Side-chain swaps in a nanobody designed against a plant RING-type protein

The target was a RING-type domain-containing protein from Malvoideae, and the sequence used may represent just one of its domains. The site was largely helical, with a few loop and strand residues, and mixed nonpolar side chains with acidic ones. All structures and outcomes were computed rather than measured, so every statement about binding is a prediction from a modelled interface.

Target sequence: MPENPLIPDIAQRFDLDEAITMPENPKTRLEEVAGMVCDMPEVDQAAGSCSVCMESFGKSEEIARRVSCGHVYHHNCITNWLLNGNGDSCPLCRREISGRSMI

Starting nanobody (VHH, 120 residues): QVQLQESGGGLVQAGGSLRLSCAASGSIYLFLSMGWYRQAPGKQRELLASIHLRGRITYADSVKDRFTISRDNAKNTVYLQINSLKPEDTAVYYCNSRYLNRNVRLQQYWGQGTQVTVSS

This is the structural model for those sequences.
Amino acid sequence: MPENPLIPDIAQRFDLDEAITMPENPKTRLEEVAGMVCDMPEVDQAAGSCSVCMESFGKSEEIARRVSCGHVYHHNCITNWLLNGNGDSCPLCRREISGRSMI
Amino acid sequence: QVQLQESGGGLVQAGGSLRLSCAASGSIYLFLSMGWYRQAPGKQRELLASIHLRGRITYADSVKDRFTISRDNAKNTVYLQINSLKPEDTAVYYCNSRYLNRNVRLQQYWGQGTQVTVSS
């Protein structure tokens, strides 16, 4: 596991033959995910808990984000999920997140 | 650490215009968004406009015909052009910015505010 998957040297951890078919550099993926999450509506005073971290939304002043399927997560939680996940899907229902993709 | 410097407020007659600026300085890893808010005495702070990493812009319905947000990426500066000002627009105007730090965690910063006073 890379120490920081957002560092520009992530290409050193990949097979060079795969680089031809791979996404752009890691900063491009970070910017893509950041843009998707940034476009998600904020939810003020969200009820319940974030299913990624299992912490209550009301326990901290962390910003909550609503994905296109309606599920709500902490900003940092959904960001890290998308950076580490296989695909751009909701952690709970696996539906495609509209902030990145065409519907 | 990021610092925000607001400017461009002041006293203006009804029907006039102002251009507010918010300059960000300091260690910025990844810009996410910038928003302009205002708060009048005795009122709750309200979001007026925001601009996001991919250029998406949102406006509050109350101001969308009169206010324009824009960003100068080279200067890390966001502007709010506020036109056709009314006495009801009198408030302290704040910028808010959000960035990811190098640990991929959201950081949020507020400016000190700039007063806009609209006289009839």

Residues were numbered sequentially along each chain, not by an antibody scheme. In the binder's first loop, CDR1, Tyr29 lay against target Leu30, Leu30 against target Leu30 and Glu31, and Leu32 against target Cys38. From CDR2, Leu53, Arg54 and Arg56 covered target Ala34, Gly35, Cys38 and Asp39. From CDR3, Arg98, Arg105 and Leu106 reached target Glu42, Ile63, His75 and Asn76. Every swap was made in the binder, and each trial was built on and compared with the running best, initially the starting design. Swaps were carried forward only where stated.

Trial 1 combined Leu32Phe with Arg102Tyr. Leu32 had rested on target Cys38, while Arg102 in CDR3 had no consistent partner. The variant ranked far lower and could not be placed reliably on the target. A phenyl ring may have been too bulky beside target Cys38, although the two swaps were not separated.

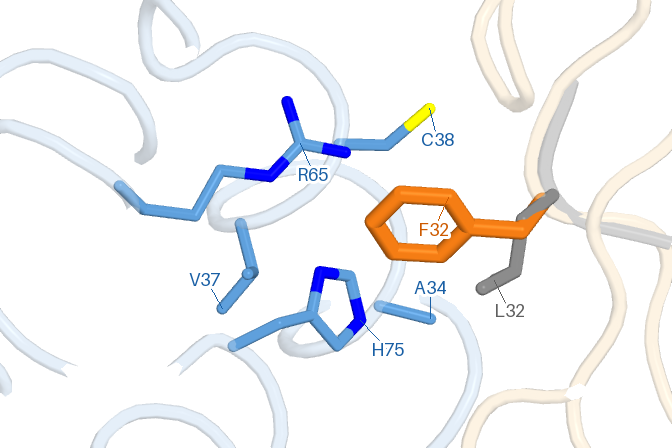
Leu32Phe is overlaid on the earlier pose near target Ala34, Val37 and Cys38, with the old side chain gray, the new one orange and target residues blue. Dashes in these pictures mark polar contacts in a single prediction; the discussion ignores those that don't recur across predictions.

Trial 2 made Leu30Arg and His52Lys. Binder Leu30 had touched target Leu30 and Glu31, and His52 in CDR2 had grazed target Cys38 and Asp39. The result was a poorer predicted binder with an uncertain position. Positive charges near acidic residues might seem complementary, but perhaps could not repay the loss of leucine packing.

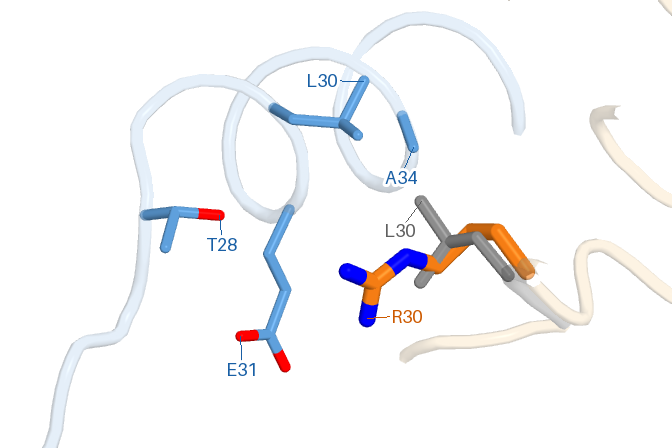
Leu30Arg is shown with target Thr28, Leu30, Glu31 and Ala34.

Trial 3 paired His52Tyr with Val104Ala. Both old residues had made only glancing contacts, His52 with target Cys38 and Asp39, and Val104 in CDR3 with target Leu30, Asn76, Thr79, Asn80 and Leu83. By the model, this design was much less likely to bind. No dependable complex emerged, and such light contacts did not explain the size of the loss.

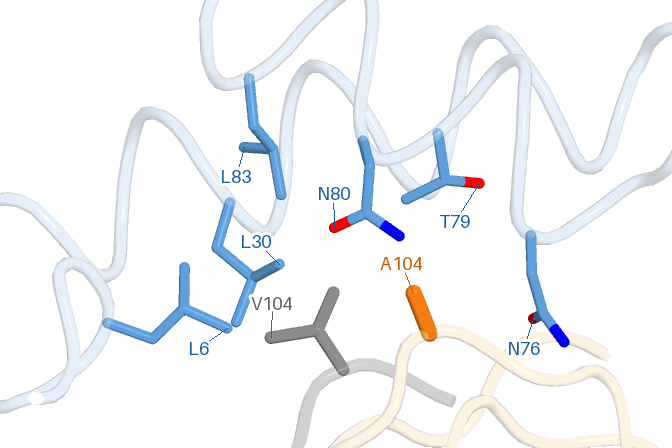
Val104Ala is superimposed on the earlier pose near target Leu30, Asn76, Thr79, Asn80 and Leu83.

Trial 4 introduced Arg56Lys and Leu100Gly. Arg56 had hydrogen-bonded to the backbone of target Cys38 and lain against target Asp39 in a salt bridge; Leu100 in CDR3 had brushed target Leu30, Ala34 and His75. The modelled interaction became much weaker, leaving the geometry unresolved. Lysine keeps the charge but lacks arginine's broad hydrogen-bonding group, and glycine loosens a loop, so either could have contributed.

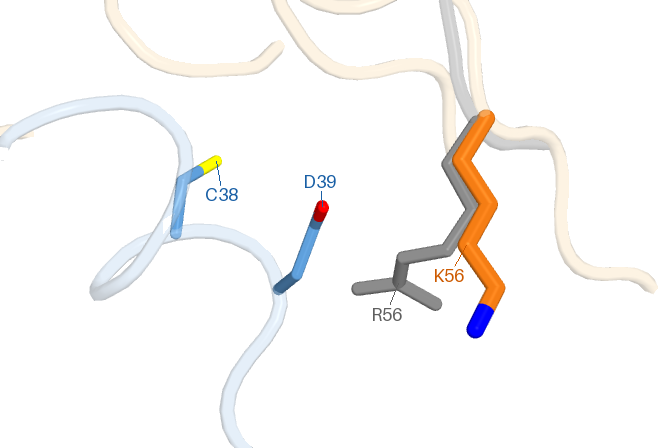
Arg56Lys is overlaid on the earlier pose beside target Cys38 and Asp39.

Trial 5 joined Leu30Lys to Arg54Ser. The leucine had sat against target Leu30 and Glu31, and the arginine against target Gly35. This was a far poorer predicted binder, with no clear orientation on the target. Charge beside a target leucine may have been unwelcome, or serine may have been too short to cover the helix surface at the glycine.

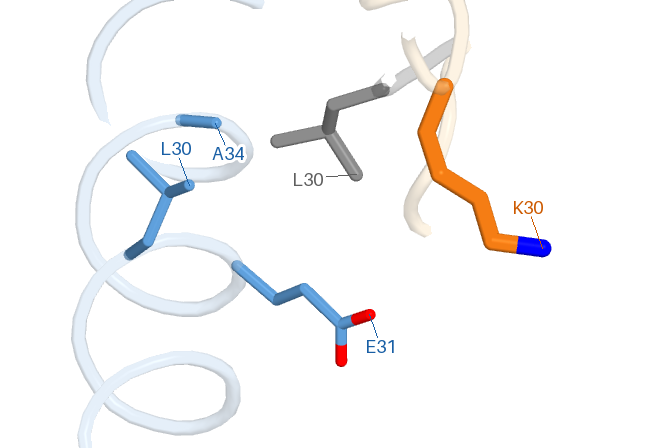
Leu30Lys is superimposed on the earlier pose near target Leu30, Glu31 and Ala34.

Trial 6 made Leu100Asn alone, replacing the leucine that skimmed target Leu30, Ala34 and His75. It ranked far below the running best and gave no trustworthy placement. A polar amide may have suited this partly nonpolar patch poorly, or the leucine may have helped shape CDR3. Either reading would also fit the glycine in trial 4, which likewise removed the nonpolar side chain.

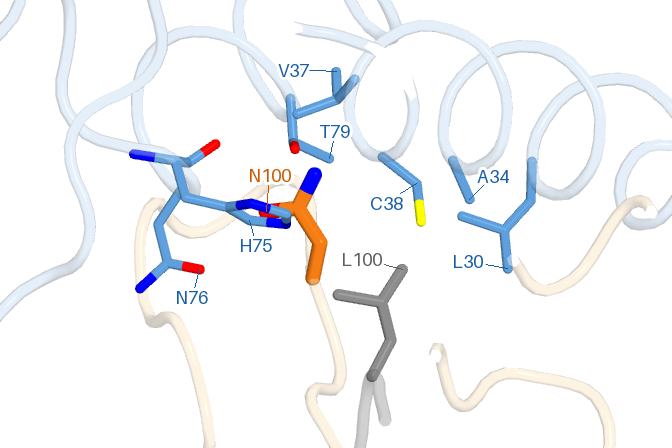
Leu100Asn is laid onto the earlier pose near target Leu30, Ala34 and His75.

Trial 7 tested Leu53Met in CDR2, where the leucine had contacted target Ala34. By the model, the variant was far more likely to bind, and it became the running best. Met53 retained target Ala34 and also reached target Glu31 and Gly35. Its longer, unbranched side chain probably lay more easily along the helix, where a glycine and an alanine leave room for a close approach.

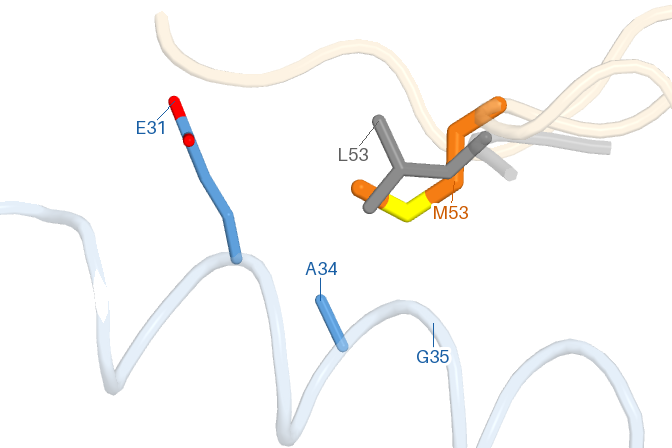
Leu53Met is shown with target Glu31, Ala34 and Gly35.

Trial 8 combined Ser33Leu with Arg105Asn. Ser33 in CDR1 had only just reached target Cys38, and Arg105 had leaned on target Asn76. The modelled interaction weakened greatly, and the arrangement of the complex was uncertain. Leucine might have crowded the helix, or asparagine might have lacked arginine's reach.

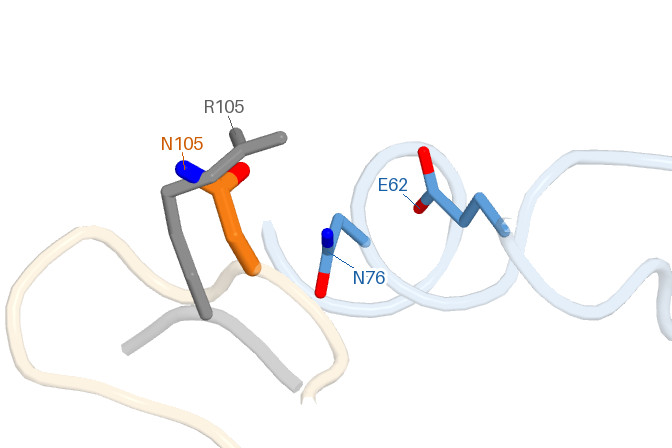
Arg105Asn is overlaid on the earlier pose beside target Glu62 and Asn76.

Trial 9 made Gln107Thr in CDR3, at a residue with no persistent target partner. The design ranked about the same, and the swap was not kept. Thr107 found no regular partner either, which suggested that this position contributed little to the interface.

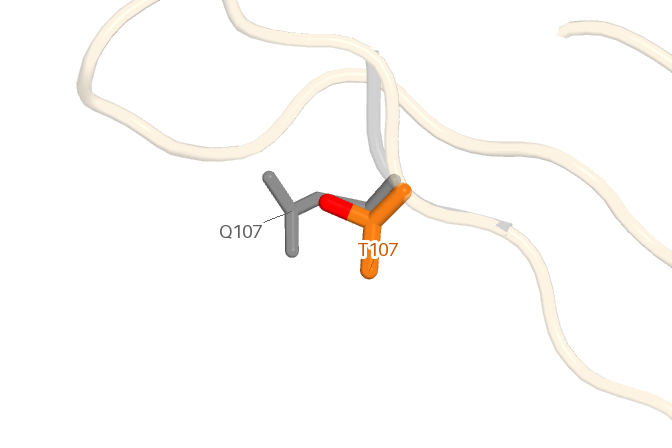
Gln107Thr is shown with no target residue near enough to draw.

Trial 10 paired Leu30Asn with Arg105Leu. The former residue had met target Leu30 and Glu31, and the latter target Asn76. A much poorer predicted binder resulted, without a reliable set of contacts. Both swaps may have mismatched their surroundings, putting an amide beside a target leucine and a hydrocarbon beside a target asparagine, but their effects could not be told apart.

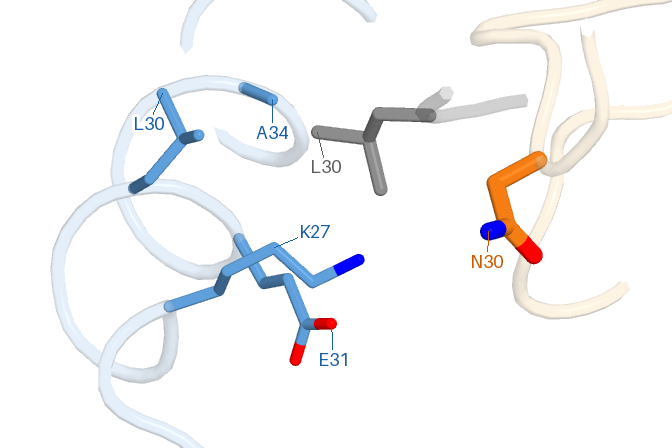
Leu30Asn is laid onto the earlier pose near target Lys27, Leu30, Glu31 and Ala34.

Trial 11 made Arg105Phe by itself, exchanging the side chain that lay on target Asn76. It ranked far lower, and the model could not settle its position. Target Glu62 and Asn80 were also nearby, so a flexible, positively charged side chain plausibly suited this polar region better than a rigid ring. The asparagine and leucine tried here earlier had also lacked that charge.

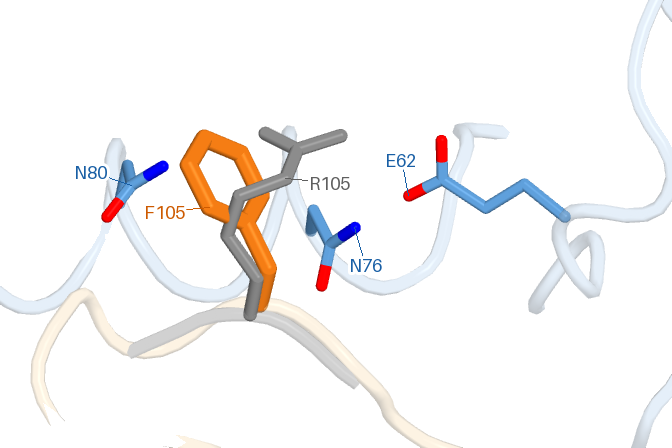
Arg105Phe is superimposed on the earlier pose near target Glu62, Asn76 and Asn80.

Trial 12 introduced His52Asn and Leu106Met. In the running best, His52 had rested on target Cys38, while Leu106 had contacted target Ile63 and His75 and hydrogen-bonded through its backbone to target Asn76. The modelled interaction got stronger, and both swaps entered the running best. Asn52 stayed against target Cys38 and added hydrogen bonds to that residue's backbone and to target Asp39, while Met106 preserved the leucine's contacts. Elsewhere, binder Leu32, Arg54 and Leu100 gained packing against target Cys38, Met36 and Leu30, respectively, and binder Arg56 lost its hydrogen bond to the target backbone. The compact amide's new bonds offered a plausible explanation, but neither swap was tested alone.

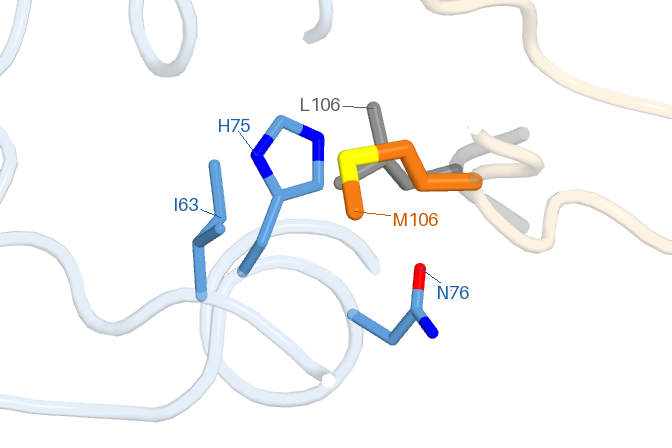
Leu106Met is shown with target Ile63, His75 and Asn76.

Trial 13 tested Met106Gln, where methionine had covered target Ile63 and His75 and made the backbone hydrogen bond to target Asn76. The variant was much less likely to bind, by the model. Gln106 kept only target His75, the binder shifted, and its Leu100 and Val104 lost contact with target Leu30. Because glutamine is close to methionine in size, polarity was the likelier problem: an amide makes a poor partner for isoleucine.

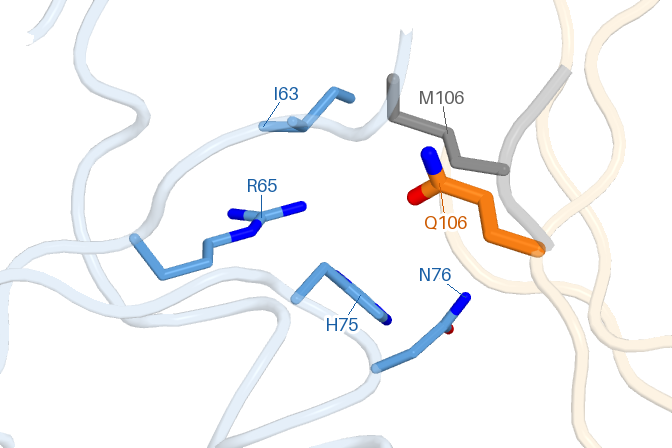
Met106Gln is shown with target Ile63, Arg65, His75 and Asn76.

Trial 14 made Tyr29Phe and Leu30Ile in CDR1. Both old residues had touched target Leu30, and the leucine also target Glu31. The pair ranked far lower and yielded no convincing complex. These swaps only removed a hydroxyl and moved a branch point, which suggested that nonpolar character alone was insufficient here, though the contacts did not reveal which change mattered.

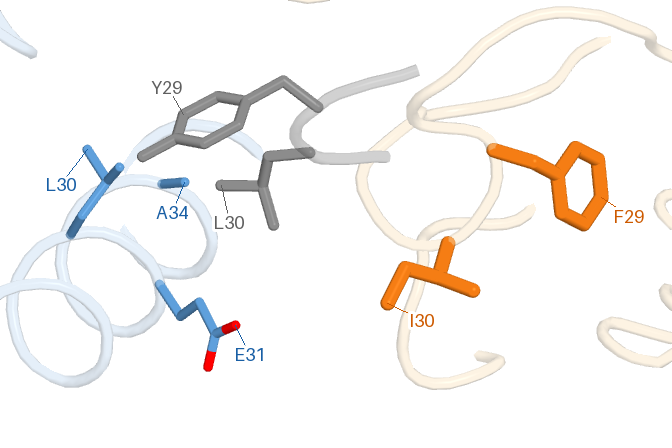
Leu30Ile and Tyr29Phe are overlaid on the earlier pose near target Leu30, Glu31 and Ala34.

Trial 15 combined Arg98Asn with Met106Thr. Arg98 had formed a salt bridge with target Glu42 and touched target Ile63, close to the like charge of target Arg65. Met106 had engaged target Ile63, His75 and Asn76. The design was a far poorer predicted binder of doubtful placement. Any relief of charge repulsion was probably outweighed by losing the salt bridge, shortening both side chains around target Ile63, or both.

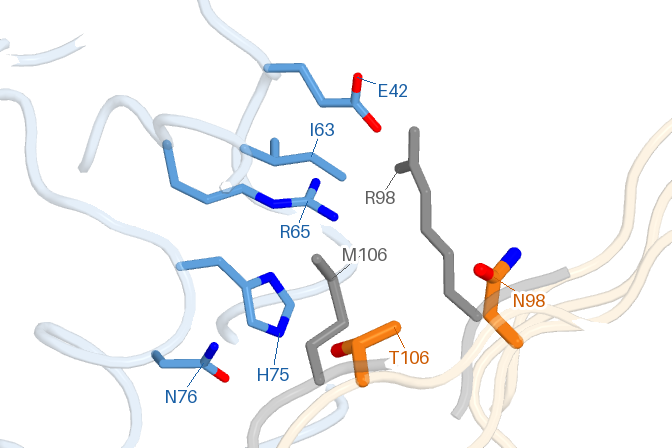
Met106Thr and Arg98Asn are shown with target Glu42, Ile63, Arg65, His75 and Asn76.

Trial 16 paired Leu100Pro with Arg105Phe, at residues that had lain against target Leu30 and Asn76, respectively. The modelled interaction was far weaker, and no new contacts could be assigned with confidence. Arg105Phe had been enough for a large loss in trial 11, so any further harm from proline constraining CDR3 remained unknown.

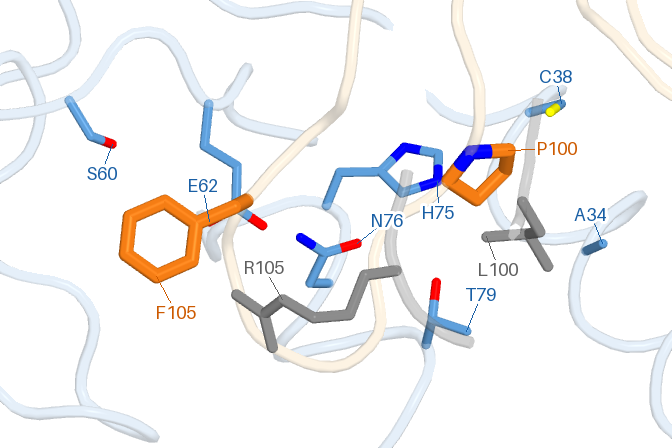
Leu100Pro and Arg105Phe are laid onto the earlier pose near target Ala34, Cys38, Glu62, His75 and Asn76.

Trial 17 made Arg56Leu in CDR2, where the arginine had formed a salt bridge with target Asp39. The ranking was essentially unchanged, and the running best retained arginine. Leu56 lay against target Asp39, and the binder shifted. That packing may have compensated, or the salt bridge may have been dispensable because binder Asn52 and Arg54 also engaged this aspartate in the running best.

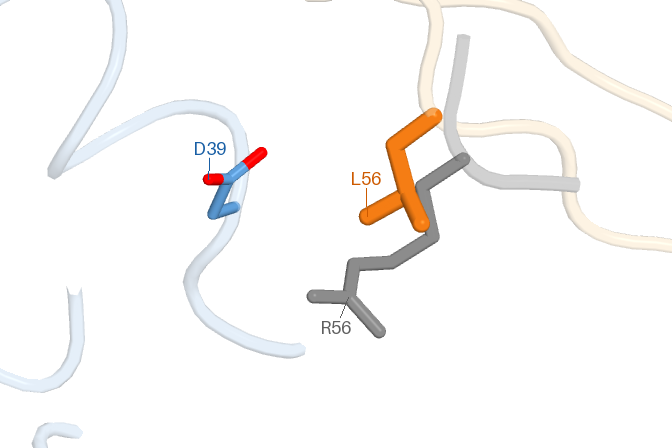
Arg56Leu is shown beside target Asp39.

Trial 18 tested Met53Ser, replacing the side chain that spanned target Glu31, Ala34 and Gly35. By the model, this variant was less likely to bind. Ser53 merely grazed target Gly35. Together with trial 7, this suggested that the position rewarded a side chain long enough to cover the helix surface.

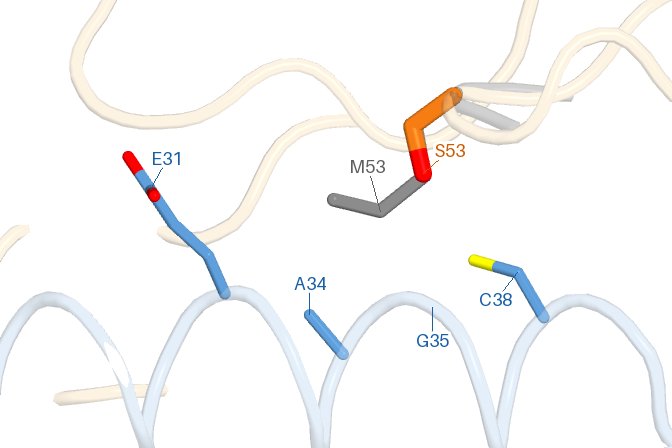
Met53Ser is shown with target Glu31, Ala34, Gly35 and Cys38.

The best design overall was that of trial 12, carrying His52Asn, Leu53Met and Leu106Met. It ranked far higher than the start, although confidence in its predicted interface was only moderate.

Final nanobody: QVQLQESGGGLVQAGGSLRLSCAASGSIYLFLSMGWYRQAPGKQRELLASINMRGRITYADSVKDRFTISRDNAKNTVYLQINSLKPEDTAVYYCNSRYLNRNVRMQQYWGQGTQVTVSS

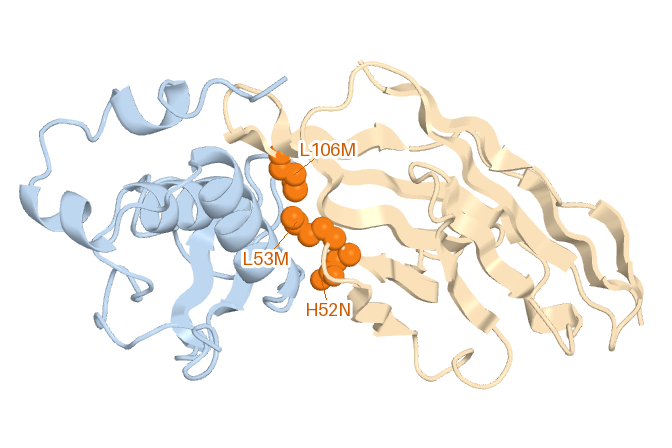
The whole final complex is shown with the target pale blue, the binder pale orange and the side chains that differ from the start as orange spheres.

The predictions favored a binder that closely covered the target's helical face from Leu30 to Asp39. The clearest preference was for a long, flexible, nonpolar methionine at binder position 53, over target Ala34 and Gly35. Binder Tyr29, Leu30, Leu32, Leu100 and Val104 supplied further packing, though among these only Leu100 was tested alone. Near target Cys38 and Asp39, the favored design used a small hydrogen-bonding Asn52 and a charged Arg54. On the other part of the site, it placed a nonpolar residue at 106, methionine in the end, against target Ile63 and His75, with Arg105 on target Asn76 and Arg98 paired with target Glu42.

Single swaps argued against short polar side chains at binder positions 53 and 100, glutamine at 106 and phenylalanine at 105. Paired swaps suggested, less directly, avoiding changes to binder Leu30 or Arg98 and added bulk at 32, 33 or 52. Leucine at 56 and threonine at 107 were tolerated but brought no predicted gain.